Fitting an antibody to an anti-sigma factor antagonist

The site on this Cytophagales anti-sigma factor antagonist posed a problem of mixed chemistry. Its largely helical surface set exposed leucines and isoleucines beside clusters of acidic side chains, so an antibody had to cover a greasy patch without stranding the neighbouring carboxylates. All structures and binding effects here were inferred by computation, and none was observed experimentally.

Target sequence: MVEISTKEEADYCLIEVNGEVDASSSIELDDAIKAALEKKLNLLIDLQKLDYISSAGLGVFISYLEEFKENERKMILFGLQPKVREVFEILGLQHIIKMVDTKSEGIDAV

Starting antibody Fv: VH: EVQLVESGGGLVQPGGSLRLSCAASGFTSRYATMHWVRQSPGKGLEWVARIILHNGLTRYADSVKGRFTISADTSKNTAYLQMNSLRAEDTAIYYCSRSEYGYFNTLDYWGQGTLVTVSS VL: DIQMTQSPILLSASVGDRVTITCRASQDISIFLAWYQQRTNGSPRLLIYSASNLQSGVPSRFSGSRSGTDFTLTISSLQPEDEADYYCQQGLVGPYTFGAGTKVEIK

Predicted complex (target, then binder):
Amino acid sequence: MVEISTKEEADYCLIEVNGEVDASSSIELDDAIKAALEKKLNLLIDLQKLDYISSAGLGVFISYLEEFKENERKMILFGLQPKVREVFEILGLQHIIKMVDTKSEGIDAV
Amino acid sequence: EVQLVESGGGLVQPGGSLRLSCAASGFTSRYATMHWVRQSPGKGLEWVARIILHNGLTRYADSVKGRFTISADTSKNTAYLQMNSLRAEDTAIYYCSRSEYGYFNTLDYWGQGTLVTVSS
Amino acid sequence: DIQMTQSPILLSASVGDRVTITCRASQDISIFLAWYQQRTNGSPRLLIYSASNLQSGVPSRFSGSRSGTDFTLTISSLQPEDEADYYCQQGLVGPYTFGAGTKVEIK
């Protein structure tokens, strides 16, 4: 089960993810990121309450890297819990996806 | 069982157009990405295009950008490749293939291919 | 675009031999590399996904490994039915490029 909320700020969209992203709930994450991309804003994704992410969820983030780059916008993840961060790091995704520790660091990077 | 069947290949003159279809069955389209991959006679594989069925996002090889358009009709479980301004170097067997999100564009099912010949 | 440099182009070996095919990515693709087999007159068939995971239905003599941007497909004991073309492909960043292929022949 996942809860996803989106807030639009002046310079960026904020997506907050609460719970678990699996094959079925990754659809909701995809919809939220697509909506943010269509607004042509930089995107911050708050993962502080993300407890689990599957390969499908990781694939969603990766599928949007090129989209944001081509639109000259940034997609920045922040707040990964240690156990979820370990999944990203085992796969080397910290070298491909922009990830920071805090929201303020994310805002500074936009 | 996942099945992919391509159709629409044939002989066409340079500058012409052709539309390929890929009829798919045995999977839920919301979890799939459809790809076209081509192979020139006696040569290797070249990835051409993909469309993510859930969100409609597309990607193309540089060699076909602006000339080819991938699309899908999820109600018919079918992907299409519209090929315009065809050139001799587009002559190839065109394969339809599939990937799932969790497999990062890994092509786990392939059709039998359809031949496109571009010749005067 | 990410270049996938595959070697050798042609490999001739005897039944029972250990066969190794290599593929180098021009930049970091993490584990997002797949290996395919294509027999004469056939469609490509997935062998290995995510660098080292054996696809269901593929014989256990096939294996894959990764060291940085270098990837290896190994056939531990070559069989007559393994005579085919082999391709690597990166799946991380479009265009999702293939290596040029390796033809494996039985002597």
């Amino acid at each position: 089960m996942v809860e996803i909320s989106t807030k639009e700020e002046a310079d960026y969209c904020l997506i907050e993810v609460n719970g678990e992203v699996d094959a079925s709930s990754s659809i909701e994450l995809d919809d939220a990121i697509k909506a943010a991309l269509e607004k042509k804003l930089n995107l911050l994704i708050d993962l502080q309450k993300l407890d689990y992410i599957s390969s499908a969820g990781l694939g969603v983030f990766i599928s949007y890297l090129e989209e944001f780059k081509e639109n000259e916008r940034k997609m920045i993840l922040f707040g990964l819990q240690p156990k979820v961060r370990e999944v990203f790091e085992i796969l080397g995704l910290q070298h491909i996806i922009k990830m920071v520790d805090t929201k303020s660091e994310g805002i500074d990077a936009v | 069982e996942v099945q992919l069947v391509e159709s629409g290949g044939g002989l066409v003159q340079p500058g012409g157009s052709l539309r390929l279809s890929c009829a798919a069955s045995g999977f839920t389209s919301r979890y799939a990405t459809m790809h076209w991959v081509r192979q020139s006679p006696g040569k290797g594989l070249e990835w051409v295009a993909r469309i993510i069925l859930h969100n409609g996002l597309t990607r193309y090889a540089d060699s076909v950008k602006g000339r080819f358009t991938i699309s899908a009709d999820t109600s018919k479980n079918t992907a299409y490749l519209q090929m315009n301004s065809l050139r001799a170097e587009d002559t190839a067997i065109y394969y339809c293939s599939r990937s799932e999100y969790g497999y990062f564009n890994t092509l786990d099912y392939w059709g039998q291919g359809t031949l496109v010949t571009v010749s005067s | 675009d990410i270049q996938m440099t595959q070697s050798p182009i042609l490999l001739s070996a005897s039944v029972g031999d250990r066969v190794t095919i290599t593929c180098r990515a021009s930049q970091d693709i993490s584990i997002f590399l797949a290996w395919y087999q294509q027999r004469t007159n056939g469609s490509p068939r997935l062998l290995i996904y995510s660098a080292s995971n054996l696809q269901s239905g593929v014989p256990s003599r096939f294996s894959g490994s990764r060291s940085g941007t270098d990837f290896t497909l190994t056939i531990s004991s070559l069989q007559p039915e393994d005579e085919a073309d082999y391709y690597c492909q990166q799946g991380l960043v479009g265009p999702y490029t293939f290596g040029a292929g390796t033809k494996v022949e039985i002597k």

Numbering runs sequentially along each chain rather than by an antibody scheme, and residues without a heavy-chain or light-chain label belong to the target. At the start, heavy-chain CDR-H2 faced D30, D31 and the glutamates E66, E67 and E70, while heavy-chain F104 and the light-chain loops covered the hydrophobic patch around I62 and L91. Each step was made on the incumbent, the best design so far, and compared with it.

In the first step, heavy-chain H54F + L57V + D108Q was predicted to be very harmful to binding. Heavy-chain H54 had lain against I27 and D30 and hydrogen-bonded to D31, a bond phenylalanine cannot make. The pose shifted, leaving the new ring on S26 and V60 and the shorter valine on S63, away from Y64 and E67. Heavy-chain position 108 made no steady contact either way. The starting design stayed.

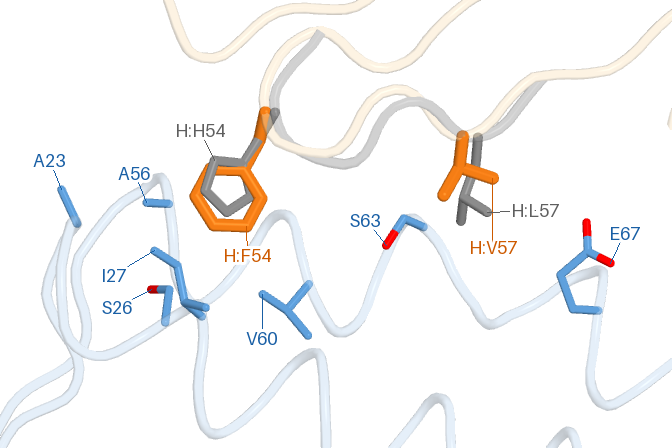
Heavy-chain H54F + L57V near I27, V60 and S63, with the old binder laid onto the new pose, old side chains gray, new ones orange and target residues blue. Throughout, dashed lines are the polar contacts of just the one model drawn; the text counts only contacts that most of the models share.

Heavy-chain G102A + light-chain S30A + V93F stabilized the modelled complex. The added heavy-chain methyl rested on A56. Light-chain A30 traded a hydrogen bond to the L91 backbone for packing on G92, and light-chain F93 reached L65 as well as E66. More nonpolar contact plausibly explained the gain, and all three substitutions were carried forward.

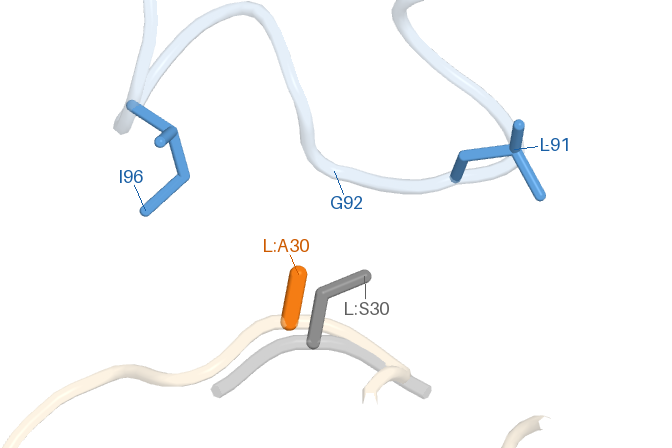
Light-chain S30A beside L91, G92 and I96.

With heavy-chain T58N + light-chain I31F + F93Y, the predicted interface was about as good as the incumbent's. Heavy-chain position 58 still only grazed E67, and the larger light-chain F31 sat on L91 as isoleucine had. The tyrosine kept E66 but lost L65. None was retained.

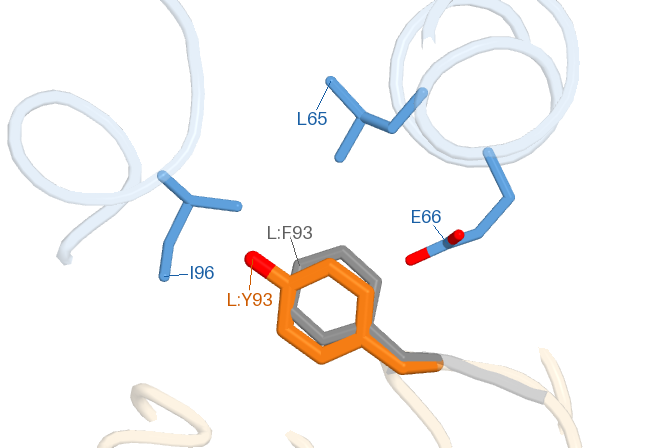
Light-chain F93Y with L65, E66 and I96.

With heavy-chain T33S + L57I + light-chain G94T, predicted binding improved. Light-chain G94 had offered E66 only a backbone hydrogen bond; threonine kept it and added a side-chain bond and packing. Heavy-chain R59 also engaged E66, heavy-chain I57 preserved the contacts with Y64 and E67, and heavy-chain position 33 remained without a steady partner. The closer hold on E66 may have helped, and this became the incumbent.

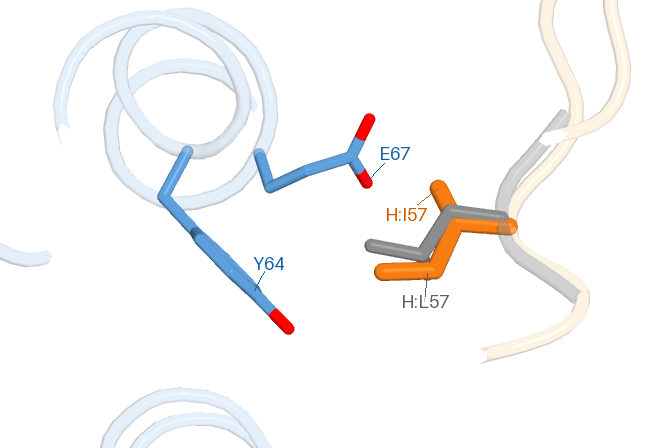
Heavy-chain L57I against Y64 and E67.

The expected effect of heavy-chain Y31H + H54R + N55D on affinity was detrimental. The histidine found hydrogen bonds to S26 and the A23 backbone, and the arginine formed salt bridges with D30 and D31. But heavy-chain N55 had bonded to D30, Y64 and the K34 backbone, and aspartate lost those bonds while putting a negative charge beside D30. That probably outweighed the gains, and the set was dropped.

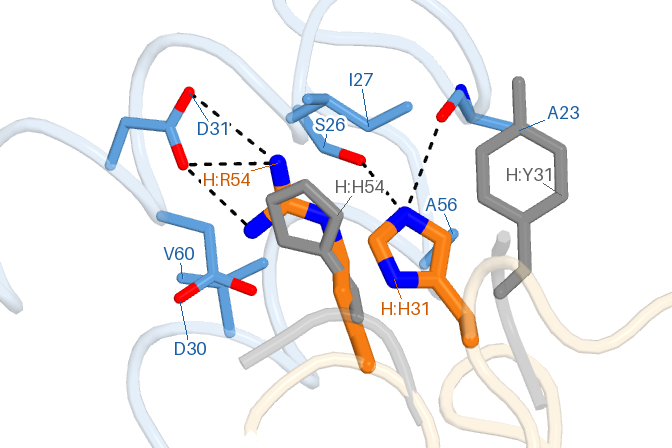
Heavy-chain Y31H + H54R near A23, S26, D30 and D31.

Heavy-chain R59D + A102V + light-chain F93K was computed to be very damaging and was discarded. No reliable pose emerged, so the new contacts could not be read. Heavy-chain R59 had formed salt bridges with E67 and E70, which made charge reversal the obvious suspect, though the residues resting on A56 and L65 had changed too.

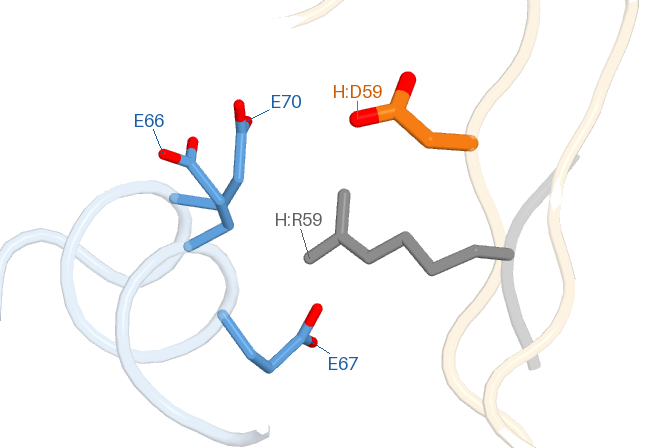
Heavy-chain R59D and the glutamates E66, E67 and E70.

Heavy-chain Y31S + A102E + light-chain T94S left the stability of the modelled complex about unchanged. Heavy-chain S31 gave up most of the tyrosine's contact with A23, S24 and I27, and heavy-chain E102 merely brushed S55 and A56. Light-chain S94 kept both hydrogen bonds to E66. The lost packing seemed dispensable, but the incumbent stood.

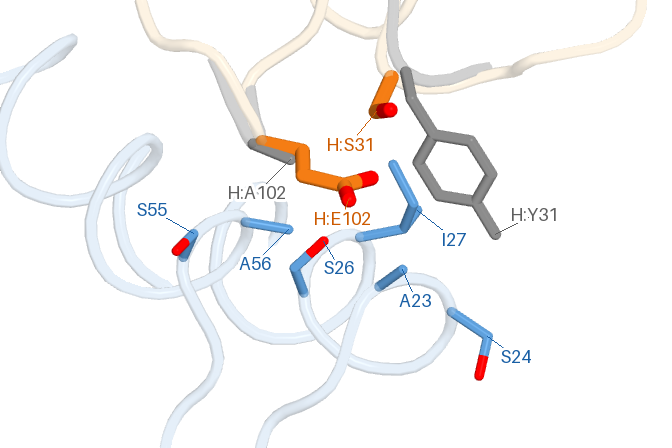
Heavy-chain Y31S + A102E near A23, I27, S55 and A56.

The interface predicted for heavy-chain A102G + light-chain F32L + T94G was likewise level with the incumbent's, which was kept. The two glycines undid earlier substitutions, giving up packing on A56 and the side-chain bond to E66, while light-chain L32 held I62 but not L93. New contacts, including a salt bridge from heavy-chain R59 to E66, may have compensated. Neither reverted side chain appeared essential.

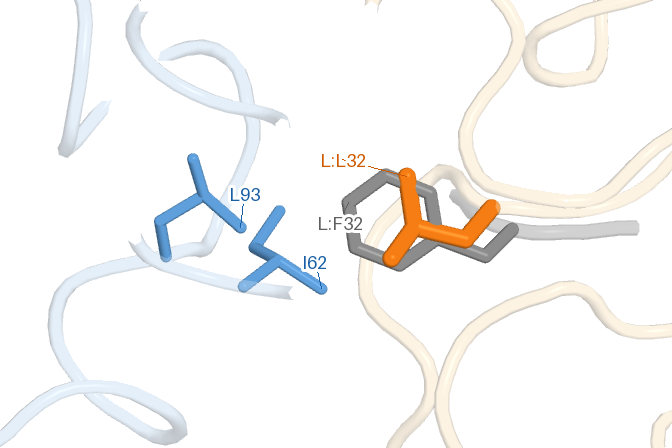
Light-chain F32L beside I62 and L93.

With heavy-chain R30I + light-chain A30R + T94R, predicted binding weakened sharply. Heavy-chain I30 still touched I27, and light-chain R30 reached H95. Light-chain R94 made salt bridges with E66 and E70, but heavy-chain R59 lost its hold on E66. Two arginines may have competed for one acidic cluster, and the set was rejected.

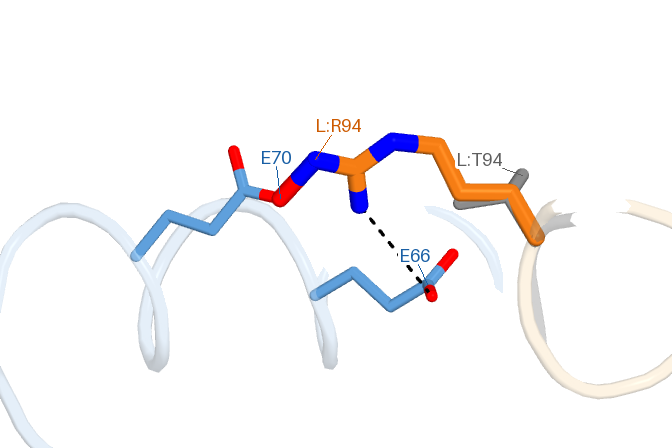
Light-chain T94R with E66 and E70.

Heavy-chain I52T + R59H + light-chain I31M had a detrimental effect on expected affinity and was not kept. The histidine hydrogen-bonded to E67 but, being shorter and mostly neutral, replaced neither of arginine's salt bridges, which was the likeliest cost. The threonine lost a faint contact with S63, and the methionine stayed on L91.

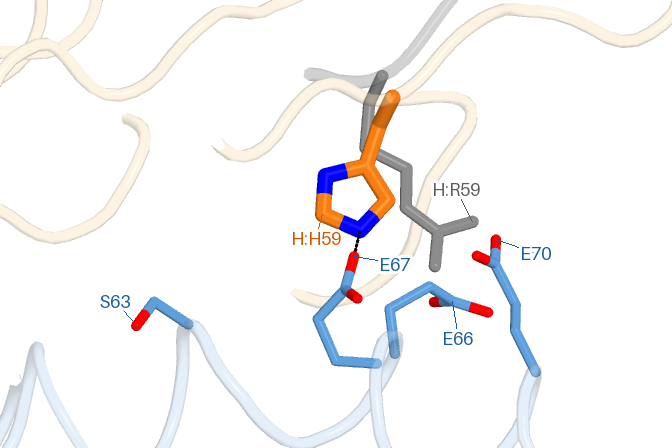
Heavy-chain R59H among S63, E66, E67 and E70.

Light-chain F32V + L92F + F93L was predicted to harm binding. Light-chain F92 extended from I96 to I62 and L65, but the valine lost L93 and most of its contact with I62, and the leucine no longer reached L65. One added ring apparently could not make up for two removed, so the incumbent remained.

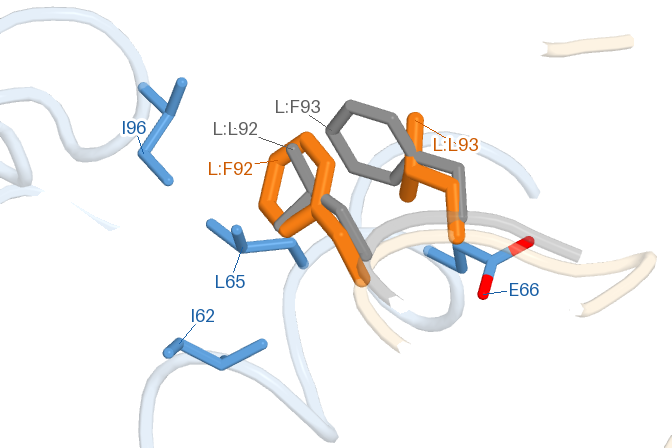
Light-chain L92F + F93L near I62, L65, E66 and I96.

Heavy-chain R30F + Y101N + light-chain I31G destabilized the computed complex and was set aside. The phenylalanine lost I27, and the asparagine kept A56 without the tyrosine's reach to D30 and V60. The glycine exchanged packing on L91 for a backbone hydrogen bond, and heavy-chain F104 came off I62. Thinner hydrophobic cover was a reasonable explanation.

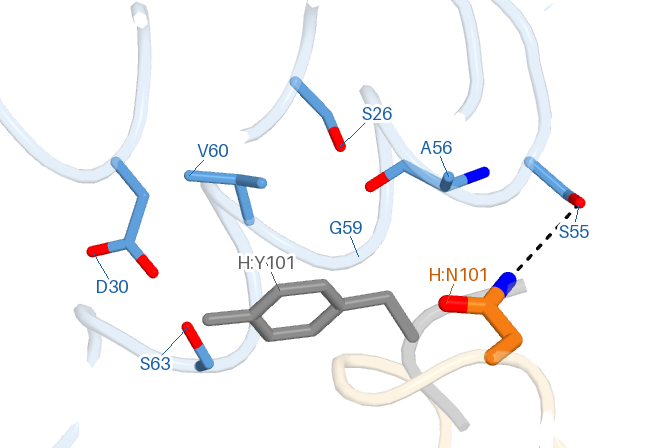
Heavy-chain Y101N near D30, A56 and V60.

With heavy-chain Y31H + R59Q + light-chain D28E, the predicted interface was far worse than the incumbent's. The histidine again bonded to the A23 backbone, and light-chain position 28 stayed at the fringe of H95 and I96. Glutamine hydrogen-bonded to E67 and E70 but lost E66 and carried no charge, suggesting that neutral donors were not enough here. Nothing was carried forward.

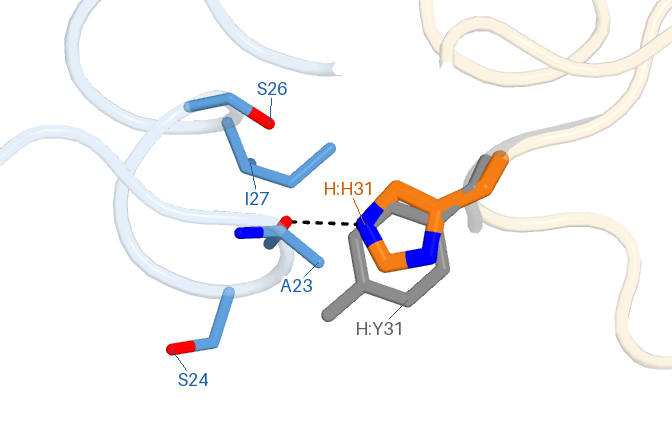
Heavy-chain Y31H beside A23, S24, S26 and I27.

With heavy-chain N55F + Y101F + light-chain L92A, modelled binding weakened greatly, and the design was dropped. No trustworthy pose was found. The substitutions removed two side chains that had hydrogen-bonded to D30 and trimmed the leucine on I96, but their shares of the loss could not be separated.

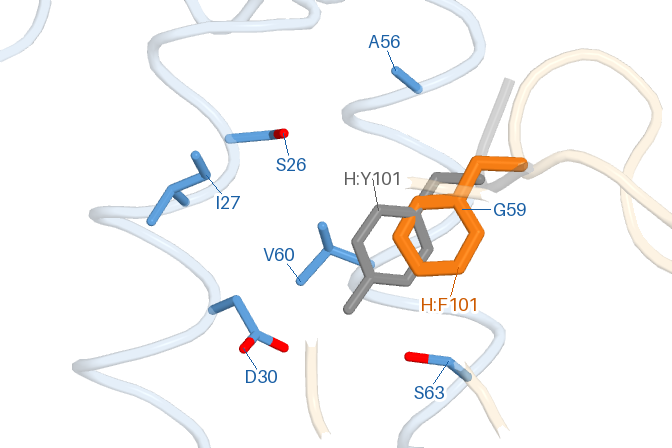
Heavy-chain Y101F with D30, A56 and V60.

The expected effect of heavy-chain Y101L + A102P + light-chain D28G on affinity was strongly detrimental. The pose shifted: the leucine moved to S55, L58 and I62, the proline left A56 and grazed L91, and heavy-chain Y31 and H54 both lost I27. The glycine made no steady contact. Proline may have reshaped CDR-H3, and the incumbent was retained.

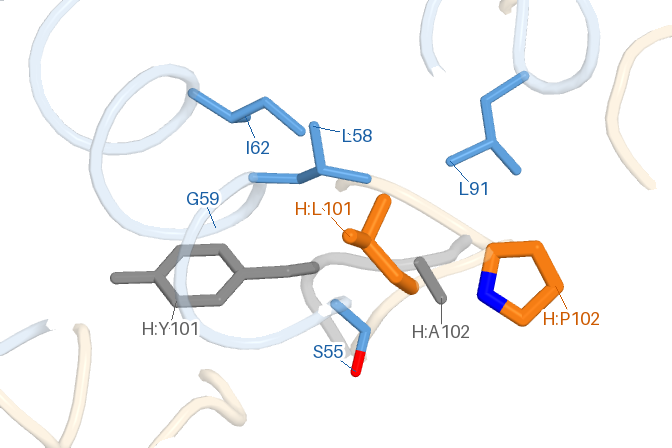
Heavy-chain Y101L + A102P near S55, L58, I62 and L91, with the old binder laid onto the new pose.

Heavy-chain R30F + R59E + light-chain T94I was predicted to be very harmful and was rejected. The phenylalanine stayed on I27, but the glutamate placed negative charge near E67 and E70, presumably turning attraction into repulsion. The isoleucine made neither of threonine's hydrogen bonds to E66, and light-chain F93 lost L65 and E66.

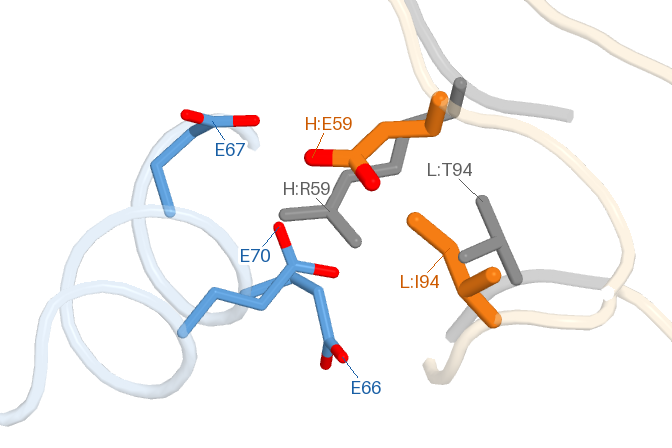
Heavy-chain R59E + light-chain T94I facing E66, E67 and E70.

Heavy-chain Y31K + Y103G + light-chain I31V stabilized the modelled complex. The lysine touched only A23, and the valine kept L91. Heavy-chain Y103 had made no steady contact, whereas glycine came lightly against G59, I62 and S63. Heavy-chain Y101 and F104 gained S55, although that tyrosine lost V60 and its bond to D30. The contacts did not clearly explain the gain; perhaps shedding a ring let CDR-H3 settle. This became the incumbent.

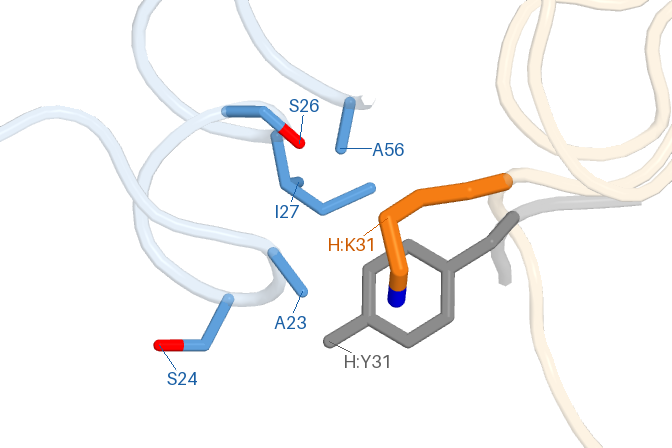
Heavy-chain Y31K near A23, S24 and I27.

Heavy-chain N55Q + Y101L + light-chain F93N gave a predicted interface far worse than the incumbent's and was discarded. The glutamine bonded to D30, D31 and K34 but lost Y64. The leucine touched A56, G59 and V60, and the asparagine stayed on E66. So much contact survived that the size of the loss remained unexplained.

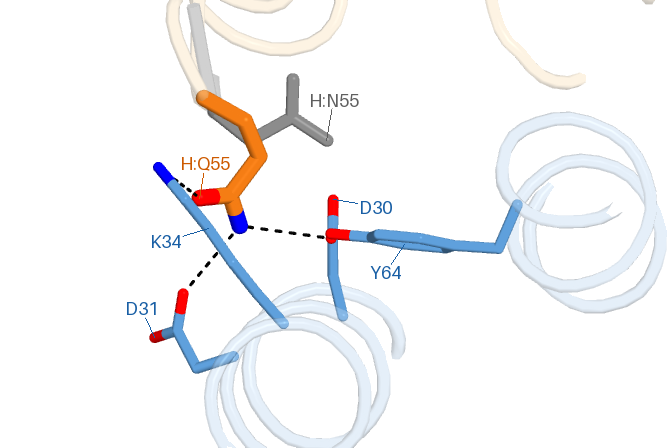
Heavy-chain N55Q among D30, D31, K34 and Y64.

The best design overall carried heavy-chain Y31K + T33S + L57I + G102A + Y103G and light-chain S30A + I31V + V93F + G94T. Its interface was confidently modelled, and it was predicted to bind far better than the starting antibody.

Final design: VH: EVQLVESGGGLVQPGGSLRLSCAASGFTSRKASMHWVRQSPGKGLEWVARIILHNGITRYADSVKGRFTISADTSKNTAYLQMNSLRAEDTAIYYCSRSEYAGFNTLDYWGQGTLVTVSS VL: DIQMTQSPILLSASVGDRVTITCRASQDIAVFLAWYQQRTNGSPRLLIYSASNLQSGVPSRFSGSRSGTDFTLTISSLQPEDEADYYCQQGLFTPYTFGAGTKVEIK

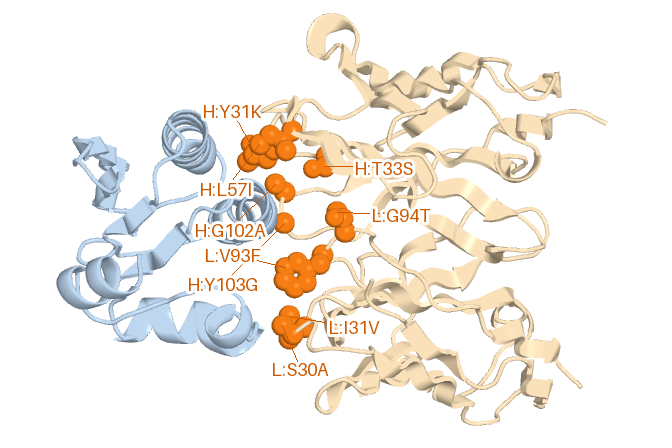
The final complex, with the target pale blue, the binder pale orange and side chains differing from the start as orange spheres.

Because substitutions always came in groups, the lessons rested on recurring patterns. The predictions favored a long, positive side chain at heavy-chain 59 for E67 and E70, and compact hydrogen-bonding residues, heavy-chain H54 and N55, around D30, D31 and Y64. They also favored heavy-chain Y101 near A56, though its bond to D30 proved dispensable, and a small residue at light-chain 94 with its backbone bonded to E66.

Nonpolar cover came from heavy-chain I57 on Y64, heavy-chain F104 (never varied) on L58 and I62, and light-chain V31, F32 and L92 on L91, L93 and I96, with an aromatic preferred at light-chain 93. Heavy-chain positions 31 and 103 did not need their rings. The predictions argued against acidic side chains facing the target's carboxylates, a second arginine beside heavy-chain R59, and trimming several hydrophobic contacts at once.